Researcher: The target is a Gnk2-homologous domain-containing protein from Mesangiospermae: MMVVKTPLTLVLILALSSELAKGIPNTNLTQVLCNGAQYFKDDPFAISLAYVLAELVSTTPSRQGYDYHNISPYPNAFAYGHAACNNNTTTTSLTKQDCKTCLDSAKDNLLTSCDAQIGGRVLLVDCTMRYEQYPFDD

The starting binder is a nanobody, numbered sequentially like the target: QVQLVESGGGLVQAGDSLRLSCAASGRTSDLIFMGWFRQAPGKERERVASIIVKDGEKDYADSVKGRFTISRDNAKRTLYLQMNTLKPEDTAVYYCAAISRSANEYWGQGTQVTVSS

Backbone model:
């Protein structure tokens, strides 16, 4: 179950800022959706999640099309992830380092906005990142 | 930031032992995972051994079980890999790695281990 979290005030502030930002990669946050359920600080899911998000940042830039799905290796609490960077060759050509930079920003936004929550998704202008406790299609 | 520095690599003969050390510095209180990885020429990097910082749970690749031991000291700033009964196939660059609660990934520069027959 995913609780739609629409931080309208936060989105408005970020959207106004993004109209003034023109850099590459464009890491302006455009959407946040978080599952409303939380896990405890010491929950084994926290370890699985950190592993999944770290691997999404480090590995996605080396995958075909800048698109990567993963699962944590720890069986006590699986985390499932997906990350993608903008791969549109006609408008913006992200380098591998640009993709990594965008996903690092996406990871930080995800952990800040969906703090201790069992699932979340962020959309930045140039990349996306999502995690859940269950396998998902998007 | 966290900095990781490996030491203890070298050239040894098959059957010998080596002990690798990884000194961690900086903001190490947030680390949740530490491990040793290795990469031989022309091969993908592989996990050798890992430890969950909170509970000390250890895991080993099948190829090293019974020969290698991962450990941390009581100060929790140095990670070790004791490598016994070394084989030529253990030849690789060995890397120390850590992951923080914020999902930041840190790597050392690596230390070369060469095992001659």
């Amino acid at each position: 179950m995913m609780v739609v979290k629409t931080p309208l005030t936060l989105v408005l502030i970020l959207a106004l800022s993004s109209e003034l930002a023109k850099g590459i990669p464009n890491t302006n946050l455009t959407q946040v959706l978080c599952n409303g359920a939380q896990y405890f600080k010491d929950d084994p899911f926290a370890i699985s999640l950190a592993y999944v998000l770290a691997e999404l940042v480090s590995t996605t830039p080396s995958r075909q099309g800048y698109d990567y799905h993963n699962i944590s290796p720890y069986p006590n609490a699986f985390a499932y992830g997906h990350a993608a960077c903008n791969n549109n060759t006609t408008t913006t050509s992200l380098t591998k380092q640009d993709c990594k930079t965008c996903l690092d920003s996406a990871k930080d936004n995800l952990l800040t906005s969906c703090d201790a929550q069992i699932g979340g998704r962020v959309l930045l202008v140039d990349c996306t990142m999502r995690y859940e406790q269950y396998p998902f299609d998007d | 930031q966290v900095q990781l520095v490996e030491s203890g690599g070298g050239l040894v003969q098959a059957g010998d032992s080596l002990r690798l050390s990884c000194a961690a510095s900086g903001r190490t209180s947030d680390l949740i995972f530490m491990g040793w990885f290795r990469q031989a020429p022309g091969k993908e990097r592989e996990r050798v051994a890992s430890i969950i910082v909170k509970d000390g749970e250890k895991d080993y690749a099948d190829s090293v079980k019974g020969r290698f031991t991962i450990s941390r000291d009581n100060a929790k700033r140095t990670l070790y890999l004791q490598m016994n009964t070394l084989k030529p196939e253990d030849t690789a660059v060995y890397y120390c790695a850590a992951i923080s609660r914020s999902a930041n990934e840190y790597w050392g520069q690596g230390t070369q281990v060469t095992v001659s027959s």

Modeller: All the structures and outcomes here are computed predictions, plausible but never measured.

Researcher: In the first round, would you expect isoleucine in place of the binder's Ser102, in CDR3, to loosen its hold?

Modeller: No, the predicted hold is about the same. Serine only grazes the target's Lys107 and Leu111, and isoleucine does likewise, so its extra hydrophobic bulk seems to go unused. The starting design remains the current lead.

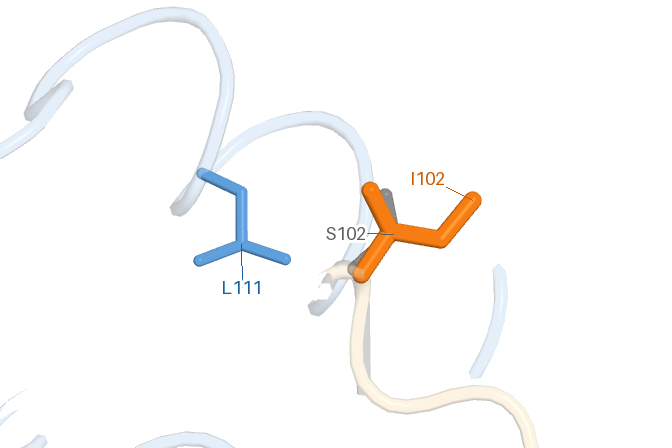
Isoleucine in place of Ser102 near the target's Leu111, with the old side chain gray, the new one orange and the target blue. Here and below, any dashes link polar atoms that lie close in one sampled model; the description keeps to bonds found in a majority of the models.

Researcher: Is binding lower or higher with phenylalanine in place of Ile99, also in CDR3?

Modeller: Much lower, the prediction says. Isoleucine rests against Ala50, Tyr51 and Ala54 on a target helix, while the variant has no reliable placement. A rigid ring probably cannot fit that close to the helix. Ile99 stays.

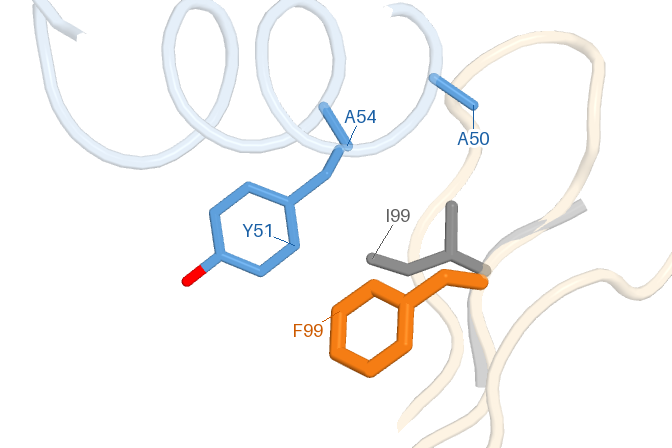
Phenylalanine in place of Ile99, overlaid on the earlier pose, with the target's Ala50, Tyr51 and Ala54.

Researcher: Would proline in place of Val53 in CDR2, together with arginine in place of Ser102, tighten or loosen the grip?

Modeller: The pair is predicted to tighten it, and this becomes the current lead. Neither residue at 53 makes lasting contact with the target. Arg102, though, lies against the target's Leu111 and hydrogen-bonds to Thr112, which suits a long side chain with a polar tip. Still, the mutations arrive together, so neither can take sole credit.

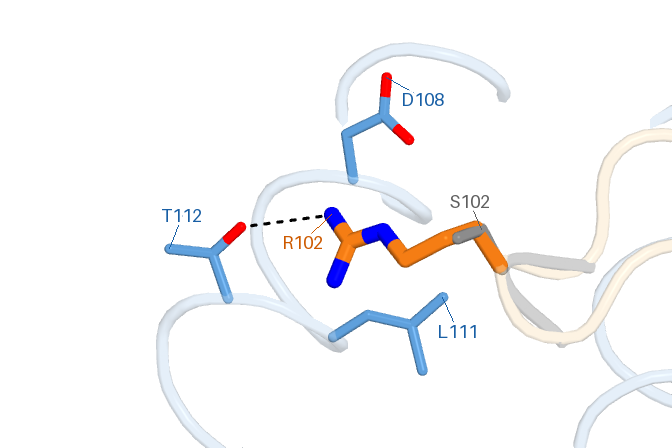
Arginine in place of Ser102, with the target's Asp108, Leu111 and Thr112.

Researcher: Does tyrosine in place of Ser100, in CDR3, make this a better binder?

Modeller: No, a far worse one in the prediction, with no convincing bound arrangement. Serine only brushes the target's Ala50, so lost contacts explain little. The large ring may disturb the loop's shape. Ser100 is kept.

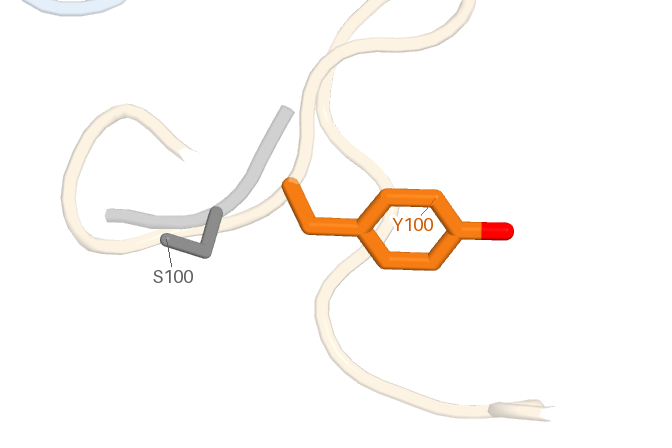
Tyrosine in place of Ser100, with no target residue near enough to draw.

Researcher: Is binding worse or better with valine in place of Ala103, further along CDR3?

Modeller: It is computed to be much worse. Alanine nestles among the target's helical residues Ala50, Leu53, Ala54 and Lys107, and its backbone hydrogen-bonds to Lys107. With valine, the binder has no clear position, suggesting that even two more methyl groups overfill the space. Alanine stays.

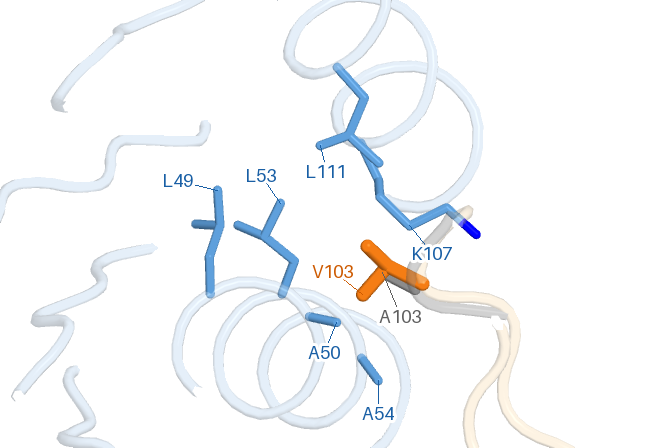
Valine in place of Ala103, overlaid on the earlier pose, with the target's Leu49, Ala50, Leu53, Ala54, Lys107 and Leu111.

Researcher: Would you expect leucine in place of Ile32 in CDR1, plus valine in place of Arg102, to loosen the hold?

Modeller: Yes, the predicted hold loosens sharply, and the docking becomes uncertain. In the current lead, Ile32 leans on the target's Ile47 and Ala50, and Arg102 reaches Leu111 and Thr112. Leucine branches differently, and valine cannot make arginine's hydrogen bond. Either could be responsible, and both are dropped.

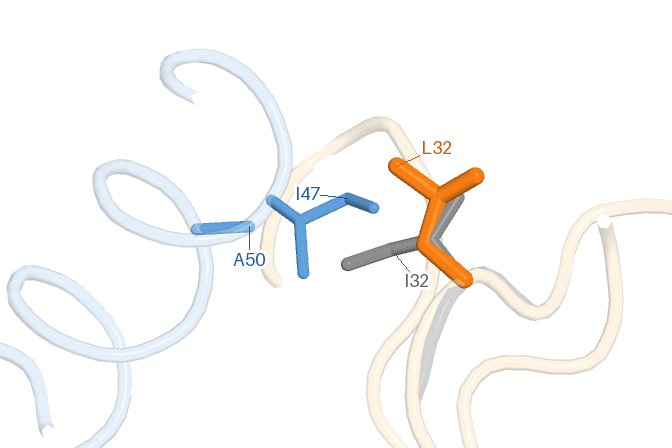
Leucine in place of Ile32, overlaid on the earlier pose, with the target's Ile47 and Ala50.

Researcher: Is binding lower or higher after phenylalanine in place of Ala103?

Modeller: Predicted binding is far lower. Alanine's snug seat between the target's Ala50, Leu53, Ala54 and Lys107 gives way to no dependable fit. Since valine fares similarly, the likely problem is too little room, and Ala103 remains.

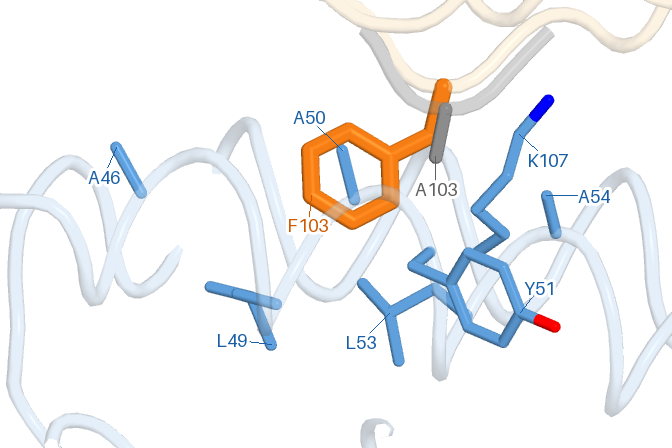
Phenylalanine in place of Ala103, overlaid on the earlier pose, with target residues including Ala50, Leu53, Ala54 and Lys107.

Researcher: Would lysine in place of Arg102 tighten or loosen the grip?

Modeller: It is predicted to loosen it greatly, leaving the binder without a settled position. Lysine keeps the positive charge, so charge alone appears insufficient. Arginine's longer reach and flat, hydrogen-bonding end may be what let it touch the target's Leu111 and Thr112 at once. Arginine stays.

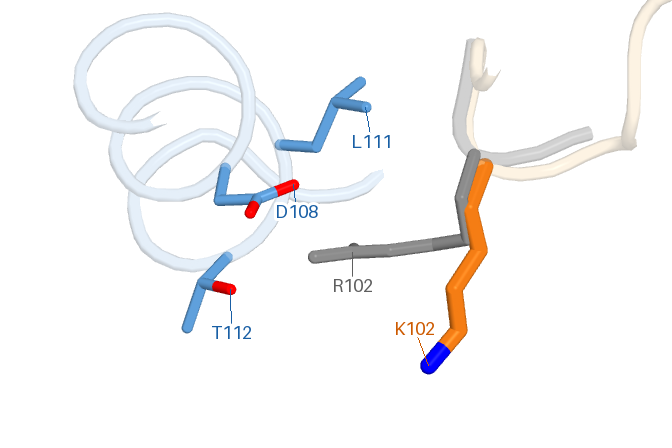
Lysine in place of Arg102, overlaid on the earlier pose, with the target's Asp108, Leu111 and Thr112.

Researcher: Does tyrosine in place of Glu105, in CDR3, make a better binder?

Modeller: No, it is little different in the model. Glutamate sits against the target's Ala54 and hydrogen-bonds to Ser58, whereas tyrosine keeps only the Ala54 contact. That hydrogen bond therefore looks dispensable. The current lead is unchanged.

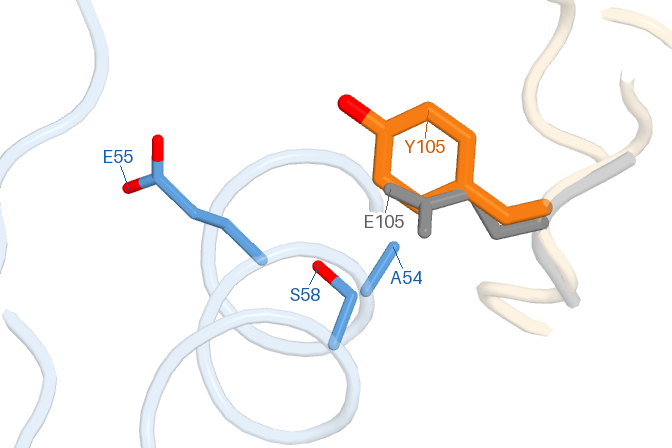
Tyrosine in place of Glu105, with the target's Ala54, Glu55 and Ser58.

Researcher: Is binding worse or better with serine in place of Glu105?

Modeller: Better, by prediction, and this becomes the current lead. Serine gives up the bond to the target's Ser58 and only skims Ala54, but the binder's framework residue Arg47 now settles against the target's Tyr51. A small shift in how the binder sits may allow that contact, so the benefit could arise away from the mutation.

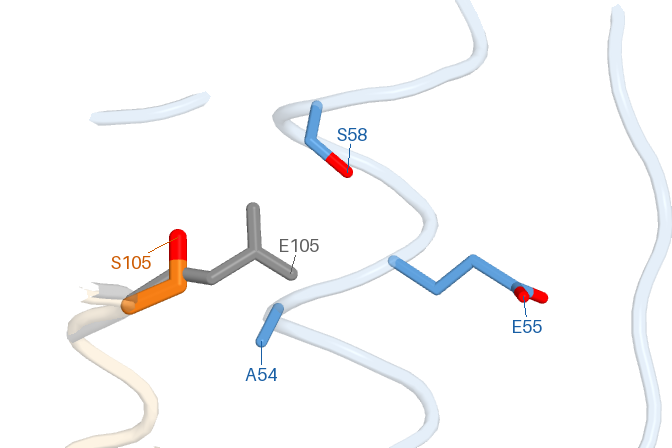
Serine in place of Glu105, with the target's Ala54, Glu55 and Ser58.

Researcher: Would you expect leucine in place of Arg102 to loosen the hold?

Modeller: Yes, the modelled hold is much looser. Leucine makes only glancing contact with the target's Lys107 and Leu111, and the hydrogen bond to Thr112 is gone. Together with the lysine round, this suggests the current lead depends on arginine itself, so it is retained.

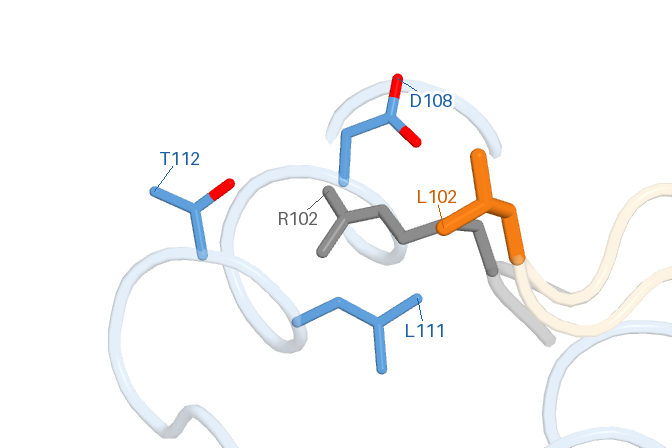
Leucine in place of Arg102, with the target's Asp108, Leu111 and Thr112.

Researcher: Is binding lower or higher with proline in place of Ser105?

Modeller: Much lower, according to the model. Proline presses on the target's Ala54 more than serine does, yet the binder's Arg47 loses its contact with the target's Tyr51. Proline restricts the backbone and lacks an amide hydrogen, which may reshape CDR3 and shift the binder. Serine stays.

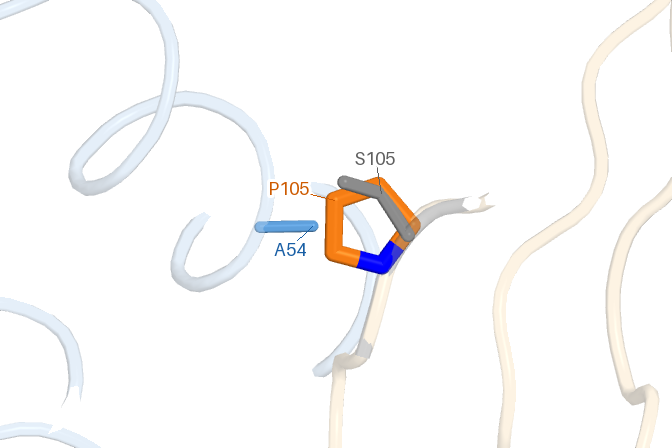
Proline in place of Ser105, with the target's Ala54.

Researcher: Would tryptophan in place of Phe33, in CDR1, tighten or loosen the grip?

Modeller: The prediction is a tighter grip, making this the current lead. Phenylalanine touches both Tyr51 on the target's helix and Tyr74 in a loop, while tryptophan touches only Tyr51. Its broader ring may fit that tyrosine better, though the contacts alone don't explain the gain.

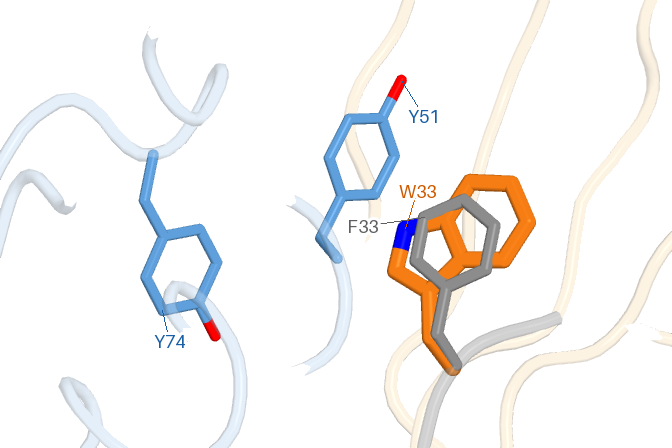
Tryptophan in place of Phe33, with the target's Tyr51 and Tyr74.

Researcher: Does tryptophan in place of Ile52, in CDR2, make a better binder?

Modeller: No, it is predicted to be far worse, with no trustworthy docking. Isoleucine bridges the target's Ile47 and Tyr74, and the space between helix and loop is probably too narrow for a double ring. Ile52 is kept.

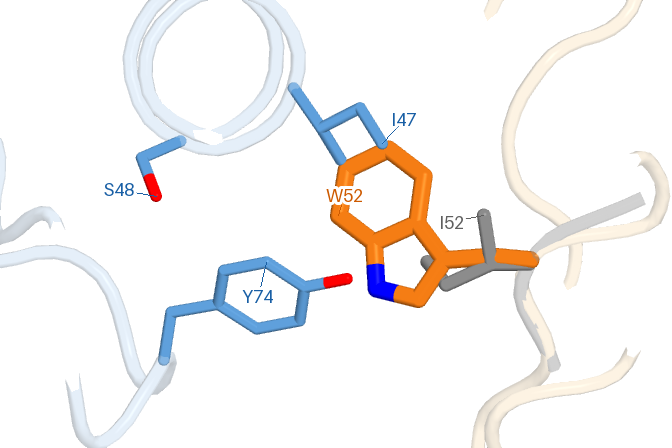
Tryptophan in place of Ile52, overlaid on the earlier pose, with the target's Ile47, Ser48 and Tyr74.

Researcher: Is binding worse or better with isoleucine in place of Ser105?

Modeller: Neither; the computed binding is essentially unchanged. Isoleucine makes fuller contact with the target's Ala54 than serine does, to no evident benefit. So smallness seems unnecessary here, and touching Ala54 seems to count for little. The current lead keeps serine.

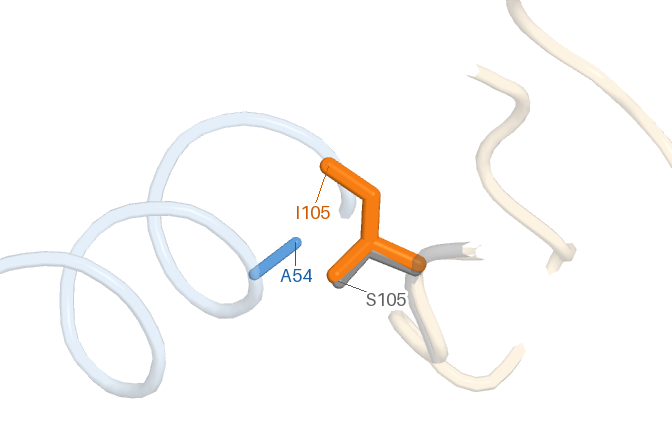
Isoleucine in place of Ser105, with the target's Ala54.

Researcher: Would you expect aspartate in place of Ile32 to loosen the hold?

Modeller: Yes, it is predicted to loosen greatly, and no well-defined complex emerges. Isoleucine covers the target's nonpolar Ile47 and Ala50. Aspartate would likely have to shed water there with nothing to balance its charge. Ile32 stays.

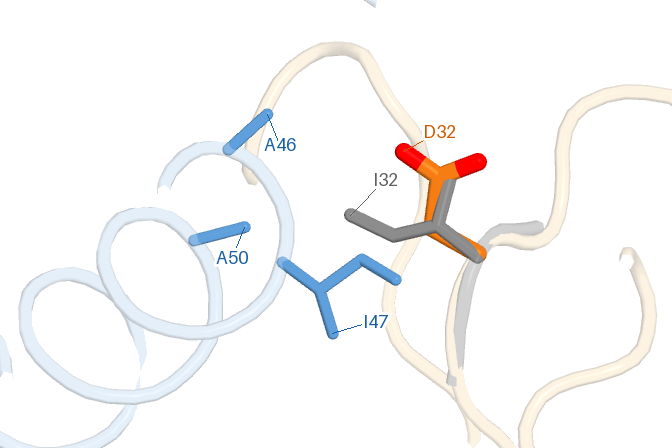
Aspartate in place of Ile32, overlaid on the earlier pose, with the target's Ala46, Ile47 and Ala50.

Researcher: Is binding lower or higher with phenylalanine in place of Trp33 and valine in place of Ile99?

Modeller: Lower, in the prediction. Phe33 touches the target's Tyr51 and regains Tyr74. The shorter Val99 keeps Ala50 and Ala54 but misses Tyr51, which the binder's Arg47 also loses. Thinner coverage of Tyr51 is a plausible cause, but undoing the helpful tryptophan could account for the drop, so valine's share is unclear. Neither mutation is kept.

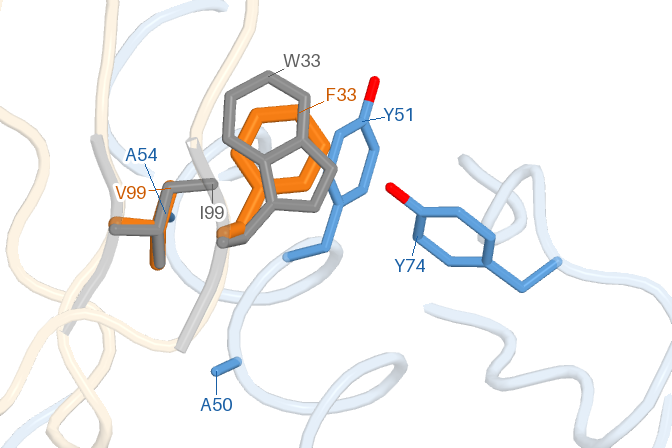
Valine in place of Ile99 and phenylalanine in place of Trp33, with the target's Ala50, Tyr51, Ala54 and Tyr74.

Researcher: Which design comes out best overall?

Modeller: The one carrying Trp33, Pro53, Arg102 and Ser105. It is predicted to bind far better than the starting design, with a confidently modelled interface.

Its sequence is: QVQLVESGGGLVQAGDSLRLSCAASGRTSDLIWMGWFRQAPGKERERVASIIPKDGEKDYADSVKGRFTISRDNAKRTLYLQMNTLKPEDTAVYYCAAISRRANSYWGQGTQVTVSS

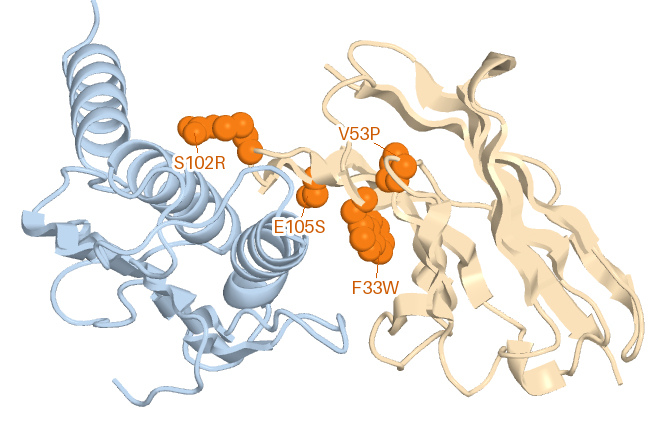
The final complex, with the target pale blue, the binder pale orange and the side chains that differ from the start as orange spheres.

Researcher: What does this target want from a binder?

Modeller: The predictions favor close-fitting nonpolar side chains along the target's helix from Ile47 to Ala54. On the binder, that means isoleucine at 32, 52 and 99, tiny alanine at 103, and tryptophan at 33, which joins Ile99 and Arg47 around the target's Tyr51.

Polar contacts surround this core. The binder's Arg102 hydrogen-bonds to the target's Thr112, Asn104 to Lys107, and Arg101 to the backbone of Lys41. Its Lys54 and Glu44 form salt bridges with the target's Asp42 and Arg63, respectively. Of these binder positions only 102 is varied, and arginine is favored there.

At binder position 105, serine or isoleucine does best. The predictions argue against proline there, aromatic rings at 52, 99 or 100, anything bulkier than alanine at 103, a negative charge at 32, and lysine or leucine in place of Arg102.